User: The target is a peptidase M15B domain-containing protein from Aquificae: MASRKLEDLHPITQQKAREFLKSAEEQGIQILIYCTYRSPEEQEVLYMQGRLEQFGITLEELNEKRLKIGLWKLTEKEAKRKVTNARAWQSFHQYGFAFDCVPLSAGKPDWNNKEAYQTLGQIAKQVGLEWAGEWKRFREMPHFQDTDTYTKIVKRGK

The starting minibinder is: QESLGGPGSIAATLLLDGKPVAEITVYVQPITGQIIHVSVENEPKDLAKAIKEFKKLVDKNKASKESFLEFLEYIKDEFGYTADLEEKEVNYVN

The two are predicted to dock like this:
Amino acid sequence: MASRKLEDLHPITQQKAREFLKSAEEQGIQILIYCTYRSPEEQEVLYMQGRLEQFGITLEELNEKRLKIGLWKLTEKEAKRKVTNARAWQSFHQYGFAFDCVPLSAGKPDWNNKEAYQTLGQIAKQVGLEWAGEWKRFREMPHFQDTDTYTKIVKRGK
Amino acid sequence: QESLGGPGSIAATLLLDGKPVAEITVYVQPITGQIIHVSVENEPKDLAKAIKEFKKLVDKNKASKESFLEFLEYIKDEFGYTADLEEKEVNYVN
């Protein structure tokens, strides 16, 4: 089960996320952070959704895998729909270097609030986070990640 | 890392004796189907405790569409509210 707790972010990224939240609040933007850490095991199971033939599994087998990691069963319709293009370790969520969030409008999630996301993207730069809403390819408005820490720890530390 | 979309919310219009009286909307993260937020309009007083308990499941990160359907069945059986459901899609590029 994916986490929504800031405490499950890498400590460096957690500090940046707390600064991000504080700055957003100061600018009048309420946010819900709904994803932080996601295990590589969960990521791979999510990748299998919509790819049953590729993996040679039945819906029953996929649902057994899902229940083991704390997810719930999919219907046949849901199982045909892909939900991610990232396999295990292809997402910064597995390293605790990413979080997803949504601004609240009148206390409700509003994924279509482009102006709020643009402001959040500016705040991200100030605190040393990268905002996926500026990506040319595979743009993802809710996704924020700590590319700098990934580069310093994962690439340099290999 | 690409989010391909999915249901973003499920709105339950609650009916009592065939008349709409309230609306409960659950907001769903599209990758996992986990419920991340609950909004209630015109909350009936006799449902306040049941709604509070459901919100606790959401806050504990333990609520799904299945949990929401079970909750709706519970309030039907115990209080007589039926529900008309409407799912709304959210599609954002990742």
């Amino acid at each position: 089960m994916a986490s929504r707790k800031l405490e499950d972010l890498h400590p460096i990224t957690q500090q940046k996320a707390r600064e991000f939240l504080k700055s957003a609040e100061e600018q009048g933007i309420q946010i819900l952070i709904y994803c932080t850490y996601r295990s590589p095991e969960e990521q791979e199971v999510l990748y299998m959704q919509g790819r049953l033939e590729q993996f040679g599994i039945t819906l029953e087998e996929l649902n057994e895998k899902r229940l083991k990691i704390g997810l719930w069963k999919l219907t046949e319709k849901e199982a045909k729909r892909k939900v991610t293009n990232a396999r295990a370790w292809q997402s910064f969520h597995q390293y605790g270097f990413a979080f997803d969030c949504v601004p609240l409008s009148a206390g409700k999630p509003d994924w279509n609030n482009k102006e709020a996301y643009q402001t959040l993207g500016q705040i991200a730069k100030q605190v040393g986070l990268e905002w996926a809403g500026e990506w040319k390819r595979f743009r993802e408005m809710p996704h924020f990640q700590d590319t700098d820490t990934y580069t310093k720890i994962v690439k340099r530390g290999k | 890392q690409e989010s391909l979309g999915g249901p973003g919310s499920i709105a339950a219009t609650l009916l009592l004796d065939g008349k709409p009286v309230a609306e409960i909307t659950v907001y769903v993260q599209p990758i996992t189907g986990q419920i991340i937020h609950v909004s209630v309009e015109n909350e009936p007083k006799d449902l306040a405790k049941a709604i509070k308990e459901f919100k606790k499941l959401v806050d504990k990160n333990k609520a799904s569409k299945e949990s929401f359907l079970e909750f709706l069945e519970y309030i039907k059986d115990e209080f007589g509210y039926t529900a008309d459901l409407e799912e709304k899609e959210v599609n954002y590029v990742n």

All structures and outcomes here are computed predictions, untested by experiment.

Binder Tyr27 rests against target Lys108 and Pro109. With Y27F, would the binder hold on more firmly?

Expert: No, about as firmly in the prediction, so the start remains the baseline. Phenylalanine keeps both contacts, suggesting the hydroxyl is dispensable.

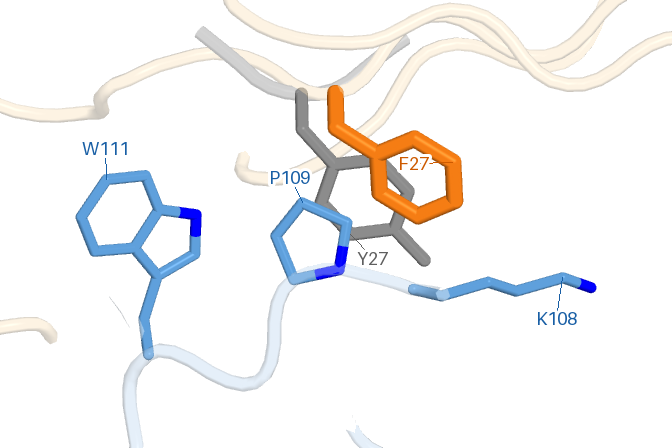
Y27F beside target Lys108, Pro109 and Trp111, with the old side chain gray, the new orange and target residues blue. The close-ups each come from a single predicted structure, whose polar contacts are dashed; only those that persist from model to model count as bonds in the text.

User: Binder Gly6 grazes target Arg81, and Ile31 meets target Val83. How would G6D/I31E fare?

Expert: Likely on par with the baseline, which stays. Asp6 finds no steady partner, while Glu31 forms a salt bridge with target Arg38, perhaps offsetting lost hydrophobic packing.

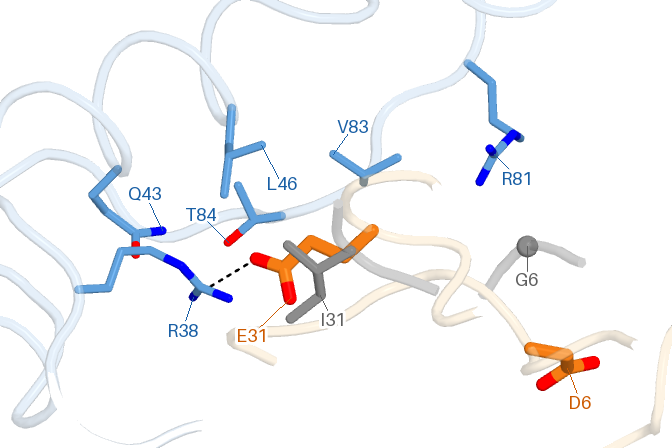
G6D/I31E with target Arg38, Arg81 and Val83.

User: Binder Glu2 hydrogen-bonds to target Asn85 and touches Phe138. Is binding preserved, improved or reduced following E2R?

Expert: Predicted binding improves, and E2R enters the baseline. Arg2 has no steady partner, though binder His37 gains target Leu32. The contacts don't clearly explain the gain.

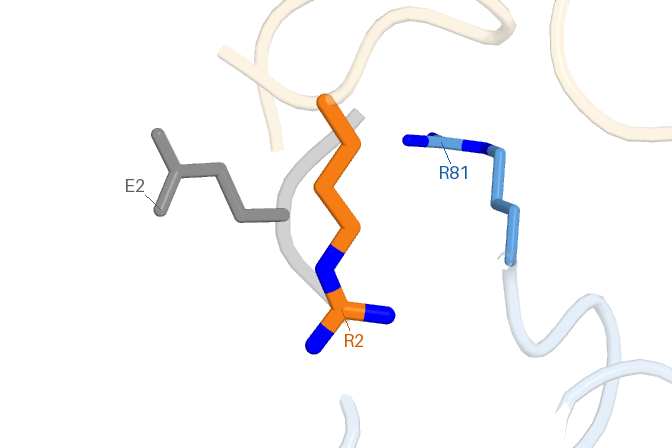
E2R with target Arg81, the old binder overlaid on the new pose.

User: Does Y27L, removing the ring beside target Lys108 and Pro109, make a better binder?

Expert: No, a far worse one is predicted, and it cannot be placed reliably on the target. This surface probably needs a flat aromatic ring, which branched leucine cannot imitate.

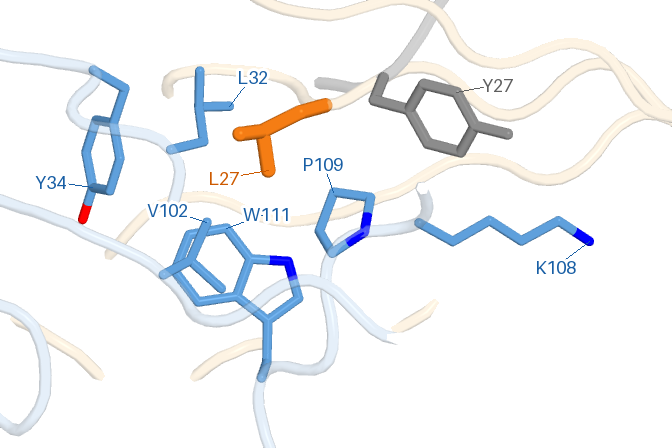
Y27L with target Lys108, Pro109 and Trp111.

User: Binder Thr32 brushes target Trp72 and Val83, while Ile35 has no steady partner. Would T32S/I35V give a firmer hold?

Expert: Yes, a firmer one is expected, and both join the baseline. Ser32 and Val35 make only glancing contacts, but binder Arg2 and Leu4 gain backbone hydrogen bonds to target Asn85 and Val83. Smaller side chains may let the binder settle, though neither mutation is tested alone.

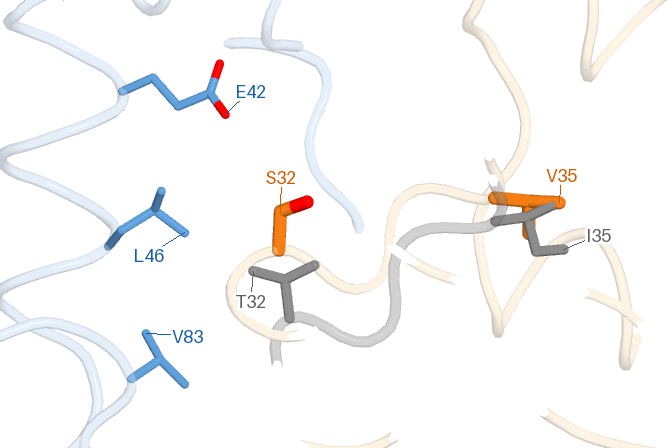
T32S/I35V with target Glu42, Leu46 and Val83.

User: Binder Tyr27 now also reaches target Trp111, while Gln29 touches target Tyr34 and hydrogen-bonds to Arg38. How would Y27F/Q29Y compare?

Expert: Likely worse than the baseline. Tyr29 adds target Cys35 and Asp100, but Phe27 misses Trp111, and both binder ends lose backbone bonds. Since Y27F alone is neutral earlier, bulk at position 29 is the likelier cause.

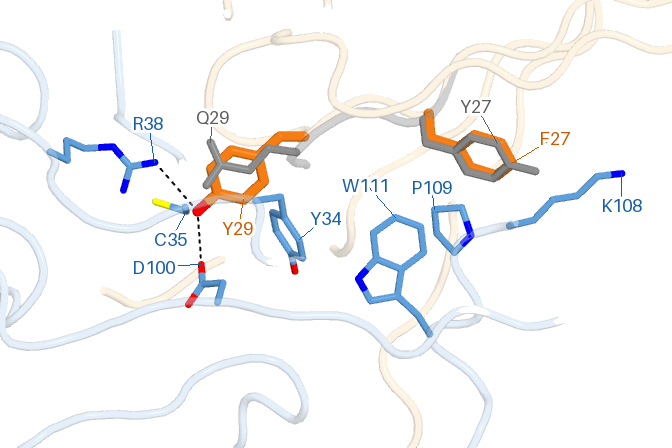
Y27F/Q29Y with target Tyr34, Arg38, Asp100 and Trp111.

User: Binder Ser32 skims target Glu42, Leu46, Arg66 and Trp72. What happens to binding with Y27M/S32W, which also replaces the ring against target Pro109?

Expert: It is predicted to fall sharply, with no reliable bound arrangement. Losing the ring could suffice, as Y27L suggests, though tryptophan may also crowd the site.

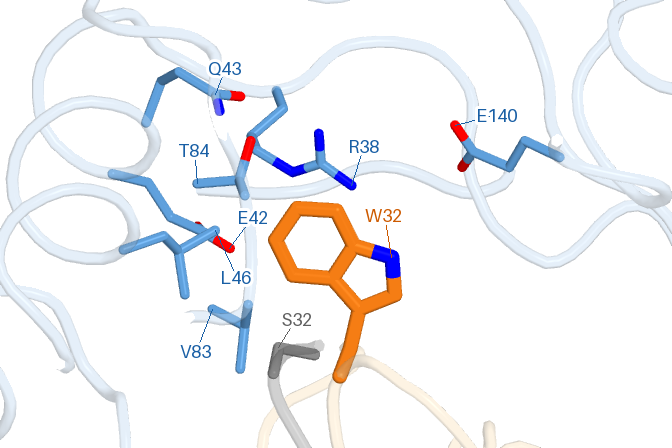
S32W with target Glu42, Leu46 and Val83.

User: Binder Asn94 has a backbone hydrogen bond to target Lys114. Does N94W make a better binder?

Expert: No, the prediction is essentially unchanged. Trp94 lies against target Lys114, Tyr117 and Met141, but packing at a potentially mobile chain end may be worth little.

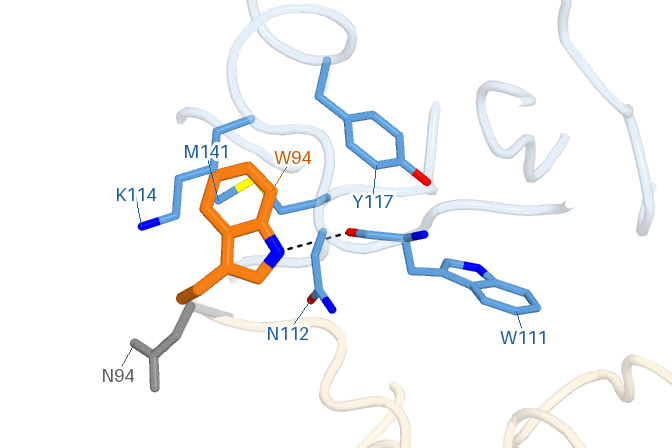
N94W with target Lys114, Tyr117 and Met141.

User: Binder Asn61 hydrogen-bonds to target Ala2 and Arg4, and Tyr92 engages target Tyr34, Trp111, Met141 and Pro142. Would N61E/Y92D hold more firmly?

Expert: No, the modelled hold is similar. Asp92 retains little contact, while Glu61 spreads along target Ser3, Arg4 and Lys5. Gains and losses may cancel.

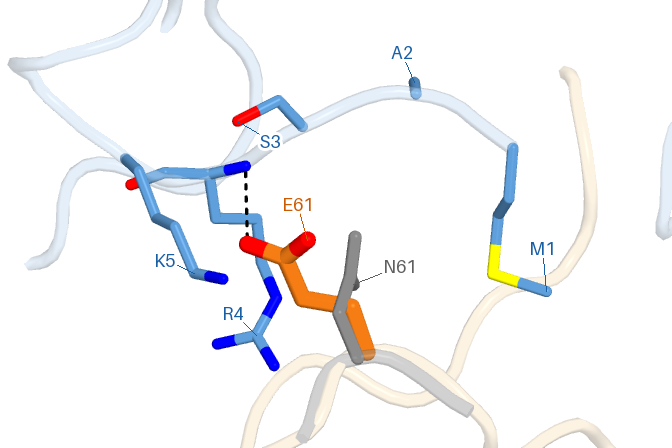
N61E with target Ser3, Arg4 and Lys5.

User: Binder Asp59 grazes target Arg4, and Ser64 meets target Trp72. How would a candidate carrying D59R/S64I fare?

Expert: Likely worse. Ile64 keeps Trp72, Arg59 has no steady partner, and the backbone bonds to target Val83 and Asn85 disappear. Repulsion from Arg4 is plausible, but the two mutations' effects cannot be separated.

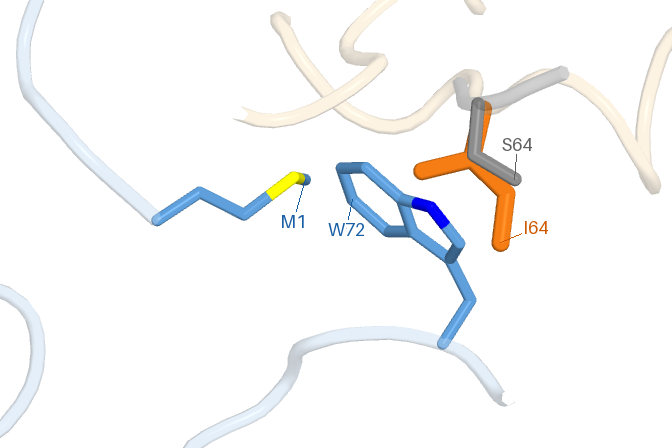
S64I with target Met1 and Trp72.

User: Binder Leu4 lies along target Lys82 through Asn85, pairing backbones with Val83. Does L4F preserve, improve or reduce binding?

Expert: It reduces predicted binding. Phe4 touches the same residues, but backbone bonds to Val83 and Asn85 are lost, perhaps because the larger ring displaces the binder's loop.

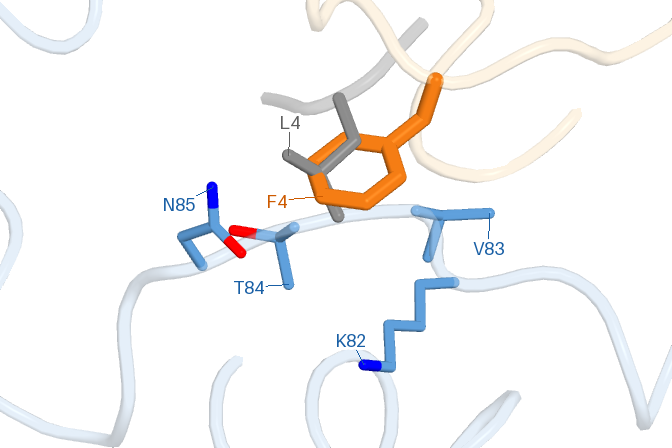
L4F with target Lys82 through Asn85.

User: Binder Gly6 only brushes target Arg81. Does G6N improve the binder?

Expert: No, it is predicted to be no different. Asn6 brushes Arg81 too, suggesting this side chain contributes little.

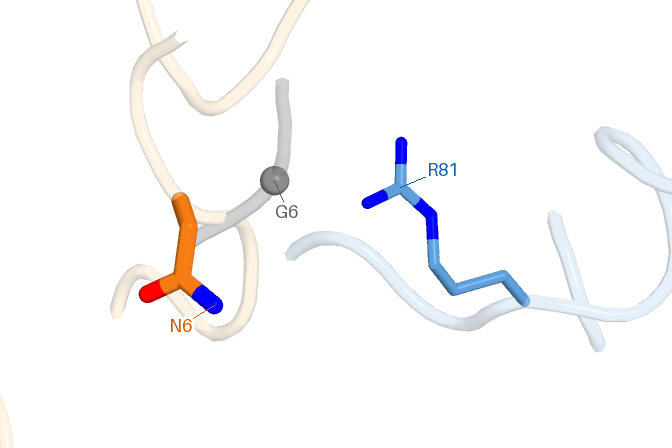
G6N with target Arg81.

User: Binder Pro7 also lightly touches target Arg81. Would P7F tighten the hold?

Expert: No, a looser hold is expected. Phe7 finds no steady partner, and binder Ile31 and Ser39 lose target Leu46 and Lys108, respectively. Proline's rigidity may help shape the loop.

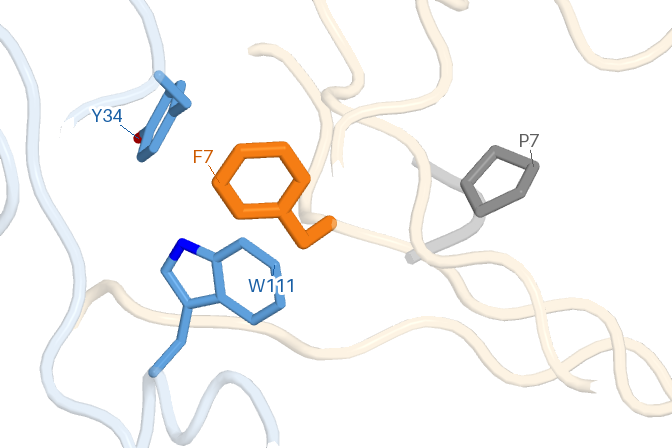
P7F with target Tyr34 and Trp111, the old binder overlaid on the new pose.

User: Binder Tyr27 contacts target Lys108, Pro109 and Trp111, and Ile31 contacts target Arg38, Leu46 and Val83. How would Y27F/I31N fare?

Expert: Likely level with the baseline. Phe27 keeps all three partners, while Asn31 keeps only Val83, so position 31 apparently need not be hydrophobic.

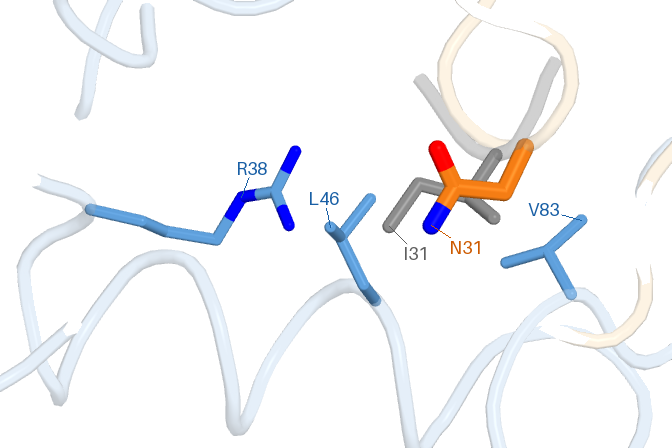
I31N with target Arg38, Leu46 and Val83.

User: Binder Lys62 and Ala63 graze target Met1, with Ala63 also near target Trp72. How does binding respond to K62E/A63P?

Expert: Computed binding is reduced. Neither new residue makes steady contact, and binder Tyr27 loses target Trp111. Proline might distort this loop, but the charge reversal could also matter.

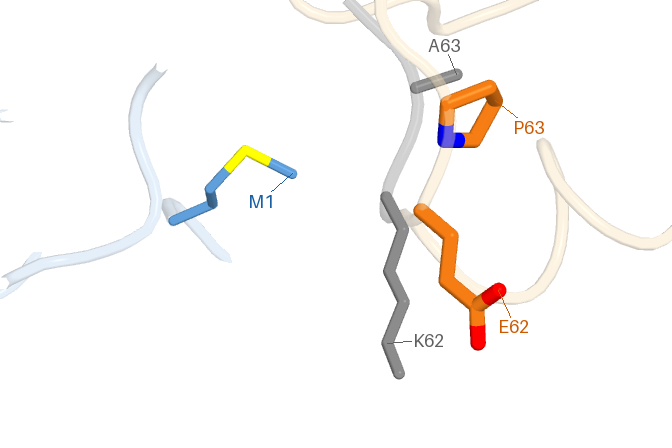
K62E/A63P with target Met1.

User: Binder Gln29 engages target Tyr34 and Arg38, and Lys65 forms a salt bridge with target Glu78. Does Q29H/K65R make a better binder?

Expert: No, a far worse one in the prediction. His29 keeps Tyr34 but loses the Arg38 hydrogen bond, and Arg65 loses the bridge. Either loss could contribute.

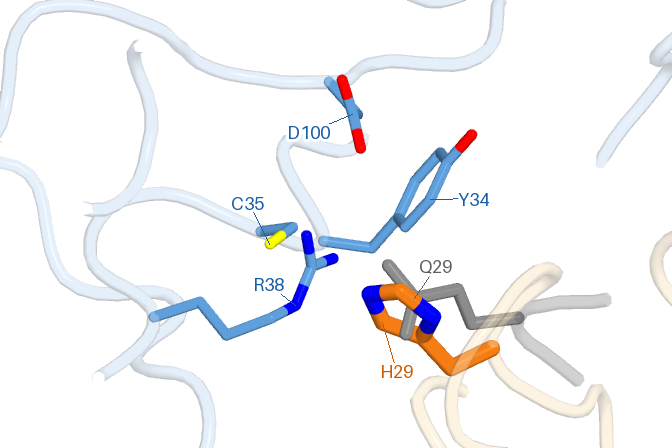
Q29H with target Tyr34, Arg38 and Asp100.

User: Would Q29H/S64M, replacing that same glutamine and the serine against target Trp72, hold more firmly?

Expert: No, it is expected to hold far less firmly, and its placement is uncertain. Histidine at 29 is the common suspect in these two candidates, although it is never tested alone.

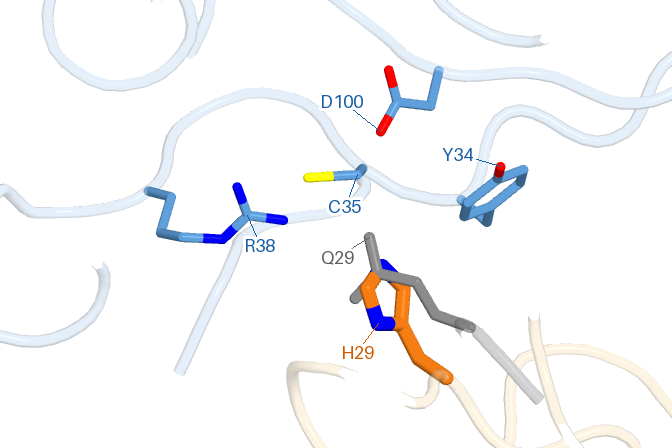
Q29H with target Tyr34, Cys35 and Arg38.

User: Binder Gln29 hydrogen-bonds to target Arg38, and Glu66 rests on target Trp72. How would Q29D/E66A fare?

Expert: Likely better, and it becomes the baseline. Asp29 keeps target Tyr34 and forms a salt bridge with Arg38, while Ala66 retains Trp72. Backbone bonding shifts from target Val83 and Asn85 to Arg81 and Lys82. The bridge may outweigh repulsion from nearby target Asp100, though E66A could share the credit.

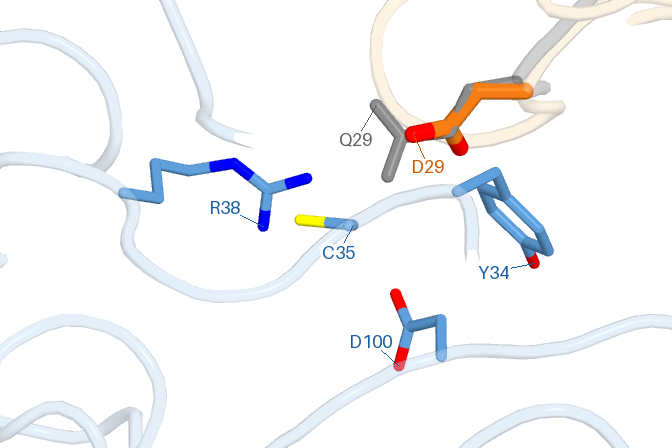
Q29D with target Tyr34, Arg38 and Asp100.

User: Which candidate is best overall?

Expert: The one carrying E2R/Q29D/T32S/I35V/E66A, confidently placed and predicted to bind far better than the start: QRSLGGPGSIAATLLLDGKPVAEITVYVDPISGQVIHVSVENEPKDLAKAIKEFKKLVDKNKASKASFLEFLEYIKDEFGYTADLEEKEVNYVN

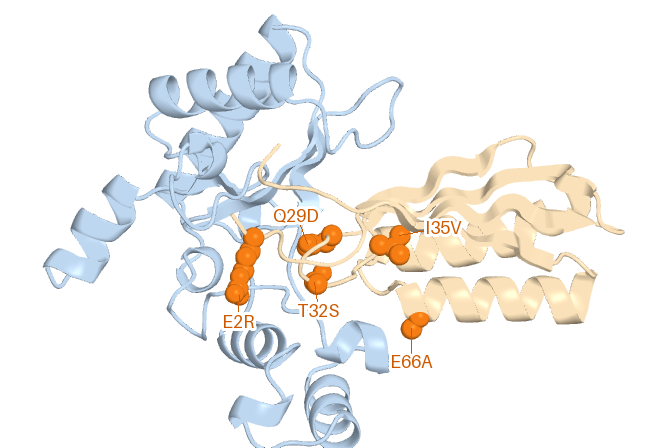
The final complex, with the target pale blue, the binder pale orange and mutated side chains as orange spheres.

User: What does this target want from a binder?

Expert: The predictions favor an aromatic ring at binder position 27 against target Lys108 and Pro109, and leucine over phenylalanine at 4, along the target's Val83 loop. They also favor aspartate at 29 facing target Arg38 together with alanine at 66, the smaller serine and valine at 32 and 35, and arginine over glutamate at 2.

In the final model, binder Ile36 adds hydrophobic packing against target Leu32, Tyr34 and Trp111, while binder Glu41 and Lys65 form salt bridges with target Lys108 and Glu78. Binder positions 6, 31 and 94 appear tolerant.

The predictions argue against losing the ring at 27 or replacing binder Pro7 with phenylalanine and, on evidence from paired mutations only, against histidine or tyrosine at 29.